# Nanobody mutants against a Neisseriaceae GNAT acetyltransferase

The target is a GNAT-family acetyltransferase from Neisseriaceae.

Target sequence: MPFMNITPLRPEHVEPLARALYLQWHDFAPWSSMDKIRAYYAECLNGENLPLAFAAVGKDGALLGSAALKRHDMEEFPQYEYWLGDVFVLPEHRGTGVGGLLIGHCLAAARQMRLPKLYLYTPDVQSVYEKYGWREIATCRHNGETVSVMELVLEGDGQSG

Starting nanobody, numbered sequentially along the chain: QVQLQESGGGLVQAGGSLRLSCAAAGRTSSINDMGWFRQAPGKEREFVGTMFLKTGSTYYADSVKGRFIISRDNAKNTVYLQMNSLKPEDTAVYYCAAESGPSGSSLQRIYWGQGTQVTVSS

Predicted starting complex, target first:
Amino acid sequence: MPFMNITPLRPEHVEPLARALYLQWHDFAPWSSMDKIRAYYAECLNGENLPLAFAAVGKDGALLGSAALKRHDMEEFPQYEYWLGDVFVLPEHRGTGVGGLLIGHCLAAARQMRLPKLYLYTPDVQSVYEKYGWREIATCRHNGETVSVMELVLEGDGQSG
Amino acid sequence: QVQLQESGGGLVQAGGSLRLSCAAAGRTSSINDMGWFRQAPGKEREFVGTMFLKTGSTYYADSVKGRFIISRDNAKNTVYLQMNSLKPEDTAVYYCAAESGPSGSSLQRIYWGQGTQVTVSS
């Protein structure tokens, strides 16, 4: 297991993240242009408002992956405000636990921000998220795939809302 | 779920070539990339390269760039690793890996094959 930390996304992470996302996903509208990706992650750097992005960083500062807390990730569900999304691990770092650390950090951040609930969607890894307490609440077609929309309730830990 | 089966491993002299295949079965429509990792005795598993199936782009570890080429047969859900100019340090068990998940949203699941031995003799 390589040595790693999770930090807020920093300016030096934006270009390697954008290149990796574009290489894999440029047929998907959000990742279809280097300039769009750069602009999106530049907004994640402000530190005050969603979207907020986090980076997994190895020794010597190398980017390993990223995840984000964001608003309104699916147009089909405008009533669901807060989402975990943009979970991405660079290909060479997959299978090393980076994704789980990013998810855990995002959950801690969401609780610290006192978000009442956190949503996500996934076509295939529902069981991963069920271990954290997410439950499937809907299915729909999204970007050519059938996905589960999942909900995690955070208010049960003593928050008021 | 996805099952992966590697083939094509064997013994080859340094400077030689070898081609590995990886066939995918099961829910293959959800696979975003297919590629290769390798593990030498006593070392950590290391990334070799991958092909992103939606875009056709390839991505390689520095140690193999220019020597290894990933290609695919779309009709057979199969990717290939053409290994050229082989060196003794390429000796390892090679694992096919496939990753599934939604476009840019949530964590991706990785599936592993059983591995195929490649031995490069001097």
């Amino acid at each position: 297991m390589p040595f790693m930390n999770i930090t807020p996304l920093r300016p030096e992470h934006v270009e390697p993240l954008a290149r990796a996302l574009y290489l894999q996903w440029h047929d998907f509208a959000p990742w279809s242009s280097m300039d769009k990706i750069r602009a999106y992650y530049a907004e994640c750097l402000n530190g005050e408002n969603l979207p907020l992005a986090f980076a997994a960083v190895g020794k010597d500062g190398a980017l390993l992956g990223s995840a984000a807390l964001k608003r309104h990730d699916m147009e089909e569900f405008p009533q669901y405000e807060y989402w975990l999304g943009d979970v991405f691990v660079l290909p060479e770092h997959r299978g090393t636990g980076v994704g789980g650390l990013l998810i855990g950090h995002c959950l801690a951040a969401a609780r610290q921000m006192r978000l009442p609930k956190l949503y996500l969607y996934t076509p295939d890894v529902q069981s991963v998220y069920e271990k954290y307490g997410w439950r499937e609440i809907a299915t729909c077609r999204h970007n050519g795939e059938t996905v589960s929309v999942m909900e995690l309730v955070l208010e049960g830990d003593g928050q008021s809302g | 779920q996805v099952q992966l089966q590697e083939s094509g491993g064997g013994l080859v002299q340094a400077g030689g070539s070898l081609r590995l295949s990886c066939a995918a079965a099961g829910r293959t429509s959800s696979i975003n990339d297919m590629g290769w990792f390798r593990q030498a005795p006593g070392k950590e598993r290391e990334f070799v390269g991958t092909m992103f199936l939606k875009t056709g782009s390839t991505y390689y570890a520095d140690s193999v760039k220019g020597r290894f080429i990933i290609s695919r047969d779309n009709a057979k859900n199969t990717v290939y690793l053409q290994m050229n100019s082989l060196k003794p340090e390429d000796t390892a068990v090679y694992y096919c890996a496939a990753e599934s998940g939604p476009s840019g949203s949530s964590l991706q699941r990785i599936y592993w094959g059983q591995g195929t031995q490649v031995t490069v003799s001097s």

All structures and binding effects come from computer prediction, not from measurement.

## 1. Thr55 and Ser106

The first mutant, with glutamine in place of the binder's Thr55 (CDR2) and tryptophan in place of Ser106 (CDR3), scores below its parent, the starting nanobody. Thr55 originally hydrogen-bonds to the backbone of target Leu23, and Ser106 to target Thr122. The larger replacements may not fit, but the mutant cannot be placed reliably.

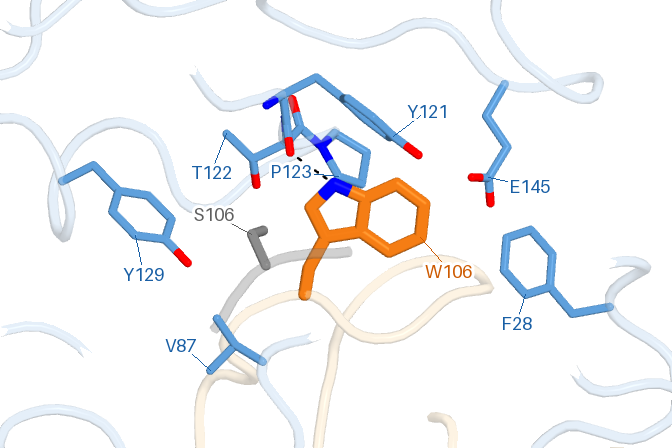
Tryptophan (orange) in place of Ser106 (gray), with target residues including Thr122 and Tyr129 in blue. Throughout, dashed lines are the polar contacts of just the one model drawn; the text goes by what most predictions agree on, which may be fewer bonds.

## 2. Phe52

Valine in place of Phe52 in CDR2 is predicted to impair binding. The parent's ring rests against target Leu23, Gln24 and Pro91. No dependable model emerges, but valine is probably too short to cover this patch.

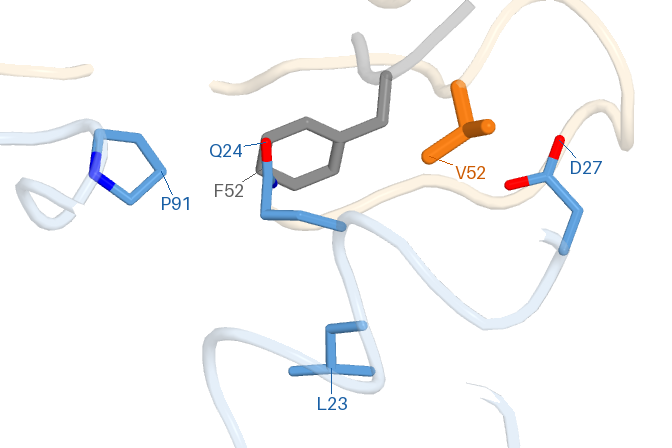
Valine in place of Phe52, with target Leu23, Gln24 and Pro91.

## 3. Ser105

With tryptophan in place of Ser105 in CDR3, predicted affinity increases. The serine contacts target Tyr121 and hydrogen-bonds to its backbone. The tryptophan instead lies along target Leu84, Gly85, Asp86 and Val87, while its backbone bonds to target Trp25. Burial of the broad indole ring probably outweighs the loss of a salt bridge between binder Lys54 and target Glu145. This mutant becomes the parent.

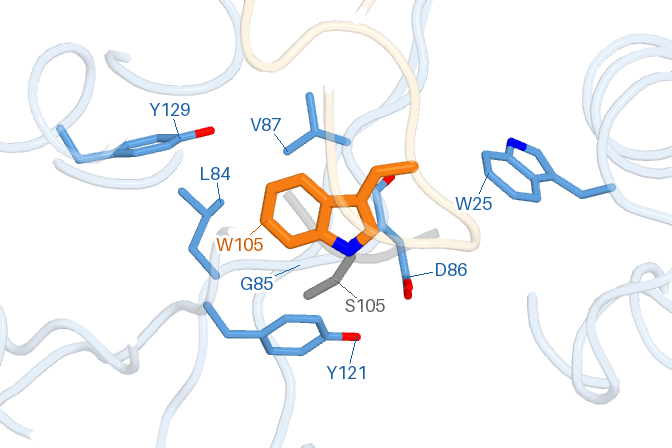
Tryptophan in place of Ser105, with target Leu84 to Val87 and Tyr121, and the old binder overlaid on the new pose.

## 4. Asp33 and Ser57

Glutamine in place of Asp33 (CDR1), together with aspartate in place of Ser57 (CDR2), has a strongly negative predicted effect. In the parent, Asp33 forms a salt bridge with target Arg94, and Ser57 touches target Leu23. Neutral glutamine cannot preserve the charge pair, although the pose is uncertain and either mutation could be responsible.

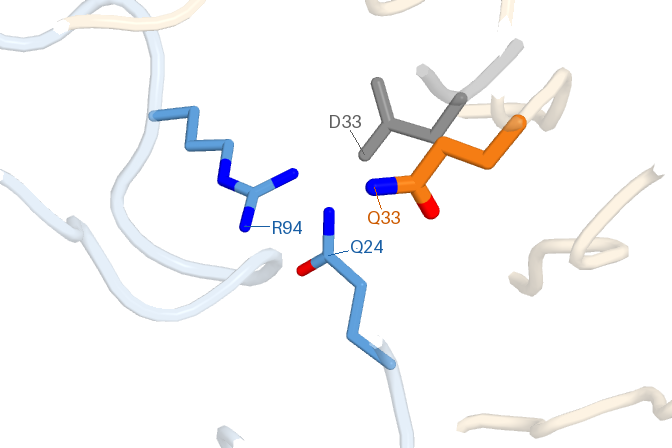
Glutamine in place of Asp33, with target Gln24 and Arg94.

## 5. Gly104 and Leu107

Predicted affinity decreases with valine in place of Gly104 and glutamate in place of Leu107, both in CDR3. The binder shifts, and position 104 trades a backbone hydrogen bond to target Trp31 for contact with target Phe88. Position 107 leaves target Val89 and Arg94 for Gly95. Restricting the backbone and charging a hydrophobic position could each contribute.

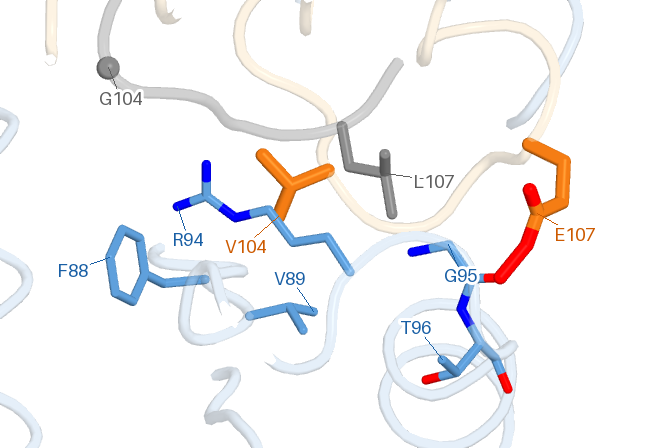
Valine in place of Gly104 and glutamate in place of Leu107, with target Phe88, Val89, Arg94 and Gly95.

## 6. Thr55 and Trp105

A mutant with glycine in place of Thr55 and serine in place of Trp105 scores far below the parent. Glycine loses the threonine's bond to the backbone of target Leu23 and only grazes target His26. Serine makes faint contact with target Asp86, Val87 and Tyr121, and the binder moves. Reversing the earlier gain at 105 probably explains part of the decline.

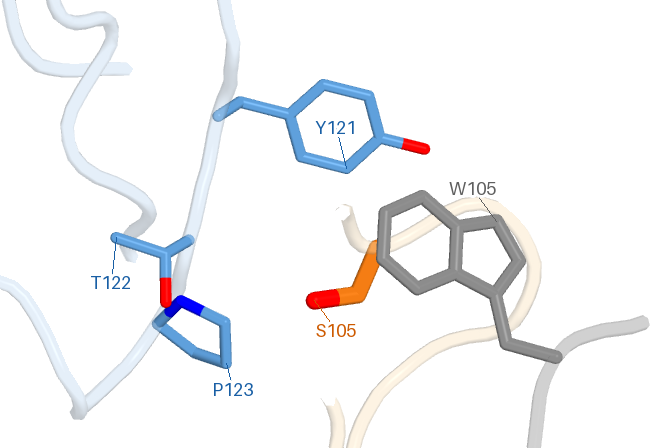
Serine in place of Trp105, with target Tyr121, Thr122 and Pro123.

## 7. Thr55 and Trp105

Serine in place of both Thr55 and Trp105 is predicted to impair binding severely. Position 55 retains a hydroxyl this time, yet the model finds no convincing placement. The feature shared with the previous mutant, serine at 105, again suggests that the indole's contact with target Leu84 to Val87 matters.

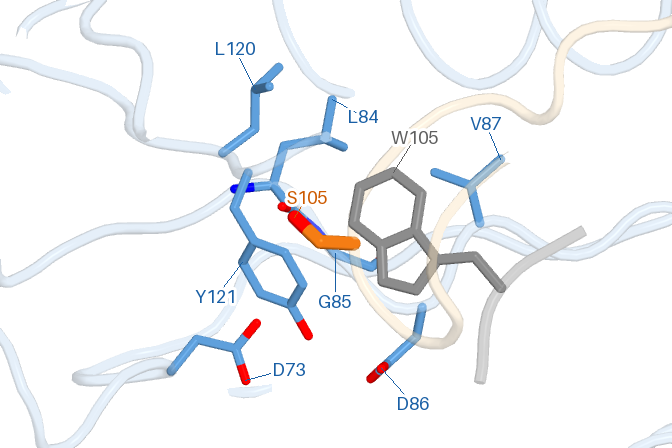
Serine in place of Trp105, overlaid on the parent's pose, with target Leu84 to Val87.

## 8. Asp33 and Thr55

With asparagine in place of Asp33 and serine in place of Thr55, predicted affinity decreases sharply. Asparagine keeps the shape of aspartate but lacks the charge that pairs with target Arg94. Serine removes a methyl group from a residue lying against target His26 and Asp27. The pose is unresolved, so neither explanation can be singled out.

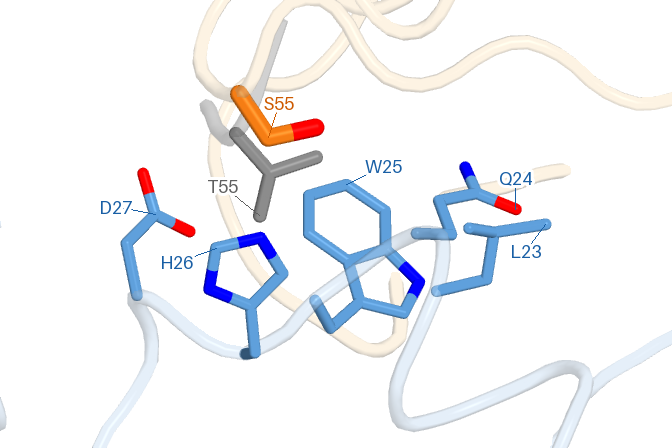
Serine in place of Thr55, with target Leu23 to Asp27.

## 9. Pro102 and Ser106

The predicted effect of glycine in place of Pro102 and alanine in place of Ser106, both in CDR3, is negative. Proline's packing against target Tyr121 and Pro123 gives way to glancing contacts. Alanine touches target Tyr129 but lacks the serine's hydrogen bonds to target Gln24, Arg94 and the Val87 backbone. A more flexible loop with fewer polar anchors may account for the result.

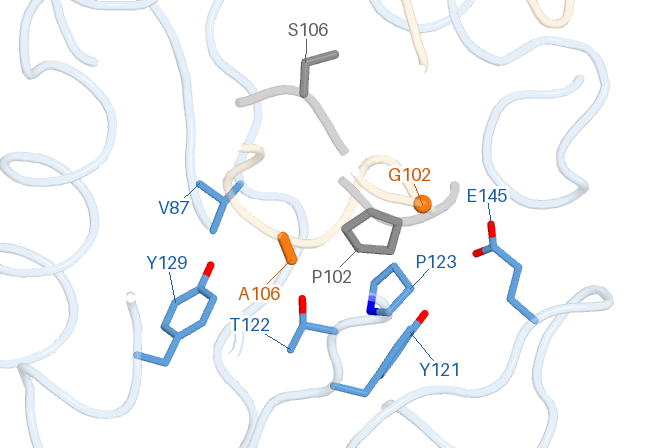
Glycine in place of Pro102 and alanine in place of Ser106, with target Val87, Tyr121, Pro123 and Tyr129.

## 10. Phe52 and Ser100

Leucine in place of Phe52, combined with threonine in place of Ser100 (CDR3), scores well below the parent and yields no trustworthy pose. Ser100 only brushes target Asp124 and Val125, whereas Phe52 packs against target Leu23, Gln24 and Pro91. As with valine, losing the flat ring may be costly, though threonine could also contribute.

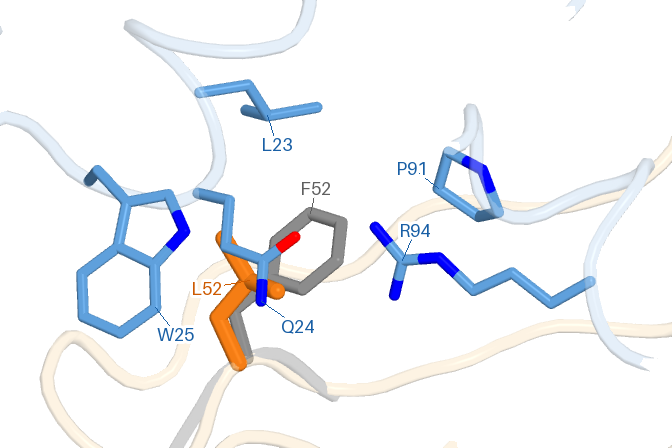
Leucine in place of Phe52, overlaid on the parent's pose, with target Leu23, Gln24 and Pro91.

## 11. Tyr59

Aspartate in place of Tyr59 in CDR2 is predicted to impair binding. The tyrosine covers target Leu23, Pro91 and Glu92 and hydrogen-bonds to Glu92. Aspartate keeps only the Leu23 contact and brings a negative charge close to Glu92, so repulsion probably compounds the lost packing.

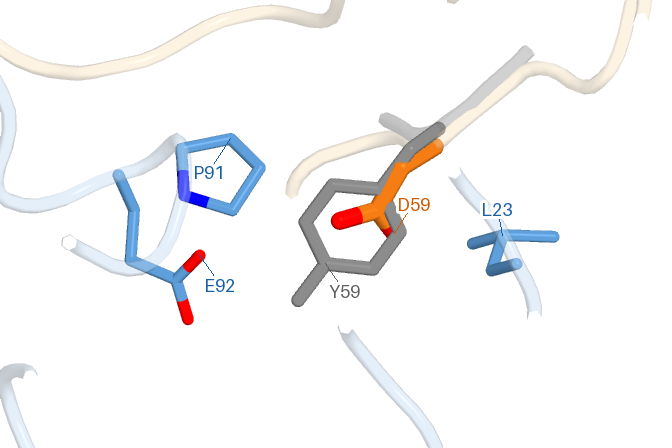
Aspartate in place of Tyr59, with target Leu23, Pro91 and Glu92.

## 12. Ser103 and Leu107

Tyrosine in place of Ser103 and tryptophan in place of Leu107, both in CDR3, are together predicted to improve binding. Tyrosine preserves the contacts with target Trp25, Phe28 and Glu145 and adds hydrogen bonding to target Asp27. Where leucine meets target Val89 and Arg94, tryptophan reaches a largely hydrophobic surface of target Val87, Gly99, Ile103, Val128 and Tyr129. Either ring could supply the gain, and both pass into the new parent.

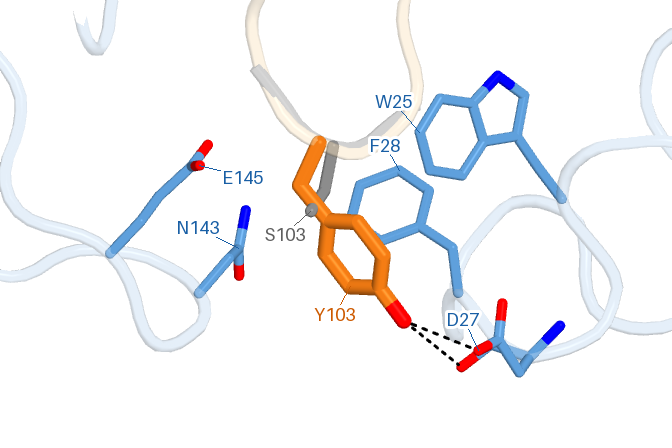
Tyrosine in place of Ser103, with target Trp25, Asp27, Phe28 and Glu145.

## 13. Lys54 and Ser57

The mutant with arginine in place of Lys54 and glutamate in place of Ser57, both in CDR2, scores above the parent. Arginine keeps the lysine's contact with target Trp25 and extends to target Asp27. Glutamate stays against target Leu23 and adds a hydrogen bond to target His26. Longer reach may help at both positions, though their effects cannot be separated. Both mutations are carried forward.

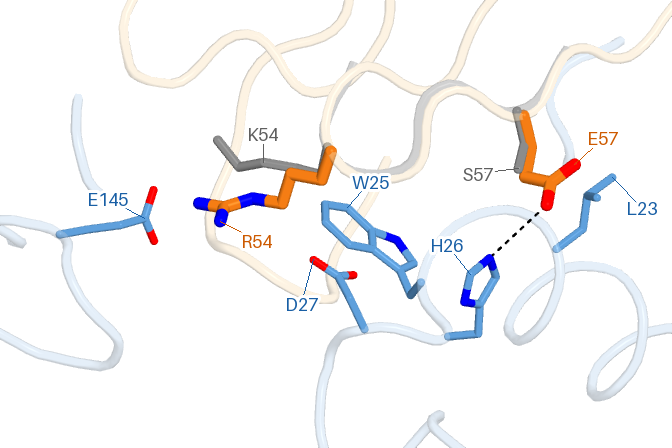
Arginine in place of Lys54 and glutamate in place of Ser57, with target Leu23, Trp25, His26 and Asp27.

## 14. Trp105 and Ile110

Predicted affinity decreases steeply with serine in place of Trp105 and tryptophan in place of Ile110, both in CDR3. The binder repositions, and serine hydrogen-bonds to the backbone of target Asp86, Val87 and Tyr121. Trp110 packs against target Val89 and Arg94, where isoleucine only skims Arg94 and Gly95. These additions apparently do not replace the indole's packing at 105.

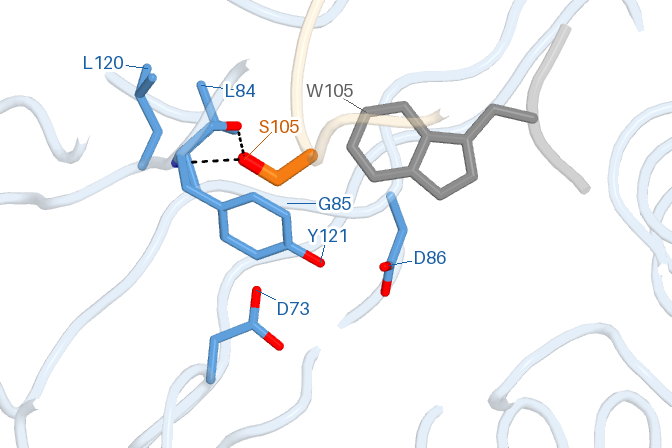
Serine in place of Trp105, with target Leu84, Gly85, Asp86 and Tyr121.

## 15. Ser106

For leucine in place of Ser106 alone, the predicted effect is negative. In this parent, the serine hydrogen-bonds to target Gln24 and Trp25, pairs its backbone with target Val87 and Val89, and touches target Phe88. Leucine keeps only a light contact with Val87, and binder Trp105 loses target Leu84. The site appears to suit a small polar residue, consistent with the earlier tryptophan and alanine mutants.

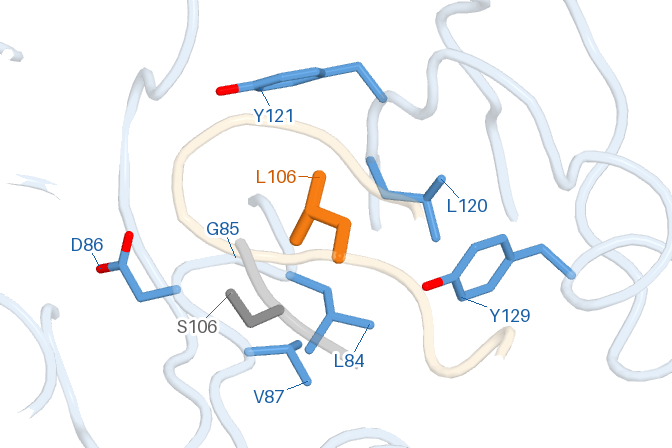
Leucine in place of Ser106, with target Leu84 to Val87 and Tyr129.

## 16. Pro102 and Ser106

Glycine in place of Pro102, paired with leucine in place of Ser106, scores below the parent. Glycine again gives up the packing against target Tyr121 and Pro123. Leucine retains the backbone bond to target Val87 but not the serine's other bonds, and binder Tyr103 stops hydrogen-bonding to target Asp27. Because leucine is unfavorable by itself, the role of glycine remains unclear.

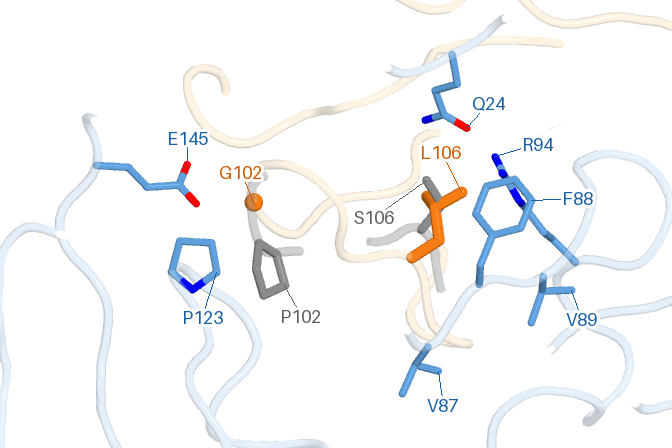
Glycine in place of Pro102 and leucine in place of Ser106, with target Gln24, Val87 and Pro123.

## 17. Ser106 and Ile110

Leucine in place of Ser106 with tryptophan in place of Ile110 is predicted to impair binding greatly. Leucine exchanges the serine's hydrogen bonds for packing against target Val87 and Tyr129. Trp110 presses more closely on target Arg94 and Gly95, while binder Asp33 loses its bond to target Gln24. The drop exceeds that for leucine alone, suggesting that bulk at 110 adds to the cost here.

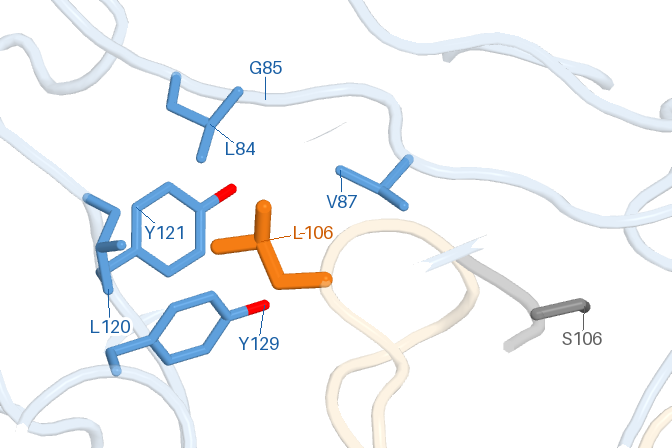
Leucine in place of Ser106, with target Val87, Tyr121 and Tyr129.

## 18. Trp105 and Ser106

With serine in place of Trp105 and leucine in place of Ser106, the predicted effect is strongly negative. Ser105 scarcely reaches target Asp86 and Val87. Leu106 touches target Leu120 and keeps only the backbone bond to target Val87. Salt bridges form from binder Arg54 to target Asp27 and from binder Glu99 to target Arg94, but they seem unable to offset the lost packing and hydrogen bonds.

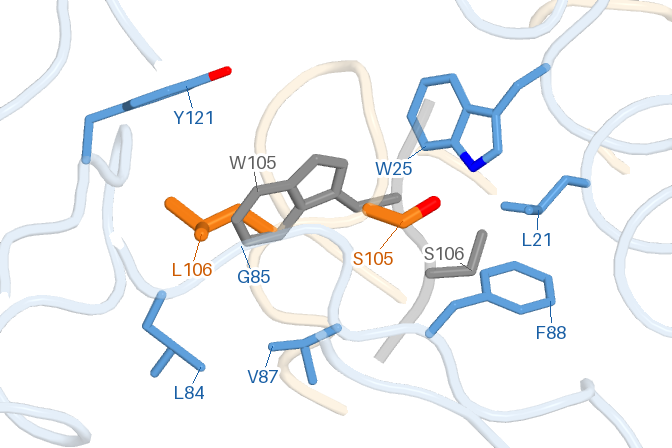
Serine in place of Trp105 and leucine in place of Ser106, with target Trp25, Leu84, Val87 and Phe88.

## Final design and interface requirements

The best design is mutant 13, which carries Arg54, Glu57, Tyr103, Trp105 and Trp107. It scores far above the starting nanobody, and its interface is modelled with confidence.

Final sequence: QVQLQESGGGLVQAGGSLRLSCAAAGRTSSINDMGWFRQAPGKEREFVGTMFLRTGETYYADSVKGRFIISRDNAKNTVYLQMNSLKPEDTAVYYCAAESGPYGWSWQRIYWGQGTQVTVSS

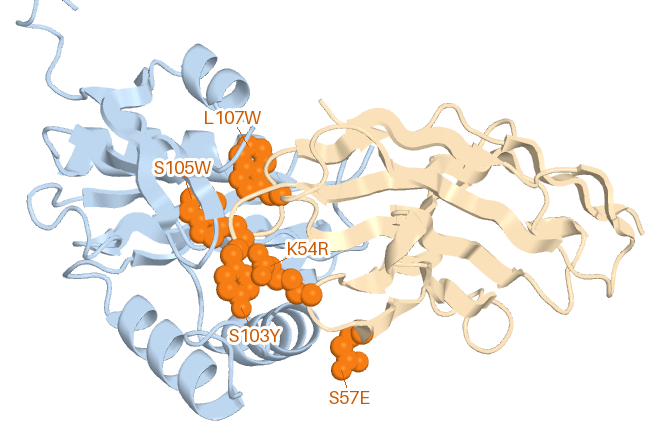
The final complex, with the target in pale blue, the binder in pale orange and the side chains that differ from the start as orange spheres.

In CDR3, the predictions favor aromatic side chains around a small polar one. Binder Trp105, against target Leu84 to Val87, and binder Ser106, hydrogen-bonded to target Gln24, Trp25, Val87 and Val89, are each supported by a single mutation. Tyr103, beside target Trp25, Asp27 and Phe28, and Trp107, against target Ile103, Val128 and Tyr129, are supported only as a pair.

In CDR2, the predictions favor the rings of Phe52 and Tyr59 over target Leu23 and Pro91, and the long, charged pair Arg54 and Glu57 along target Leu23 to Asp27. They also support keeping binder Asp33 opposite target Arg94, along with binder Thr55, Pro102 and Gly104, although these positions change only in double mutants.

The predictions argue against smaller aliphatic residues at binder position 52, serine at 105, hydrophobic replacements at 106 and a negative charge at 59, next to target Glu92. Less certainly, they disfavor glutamate at 107 and tryptophan at 110. An extra salt bridge is a poor guide on this surface, since binder Glu99 pairs with target Arg94 in many mutants that score below their parents.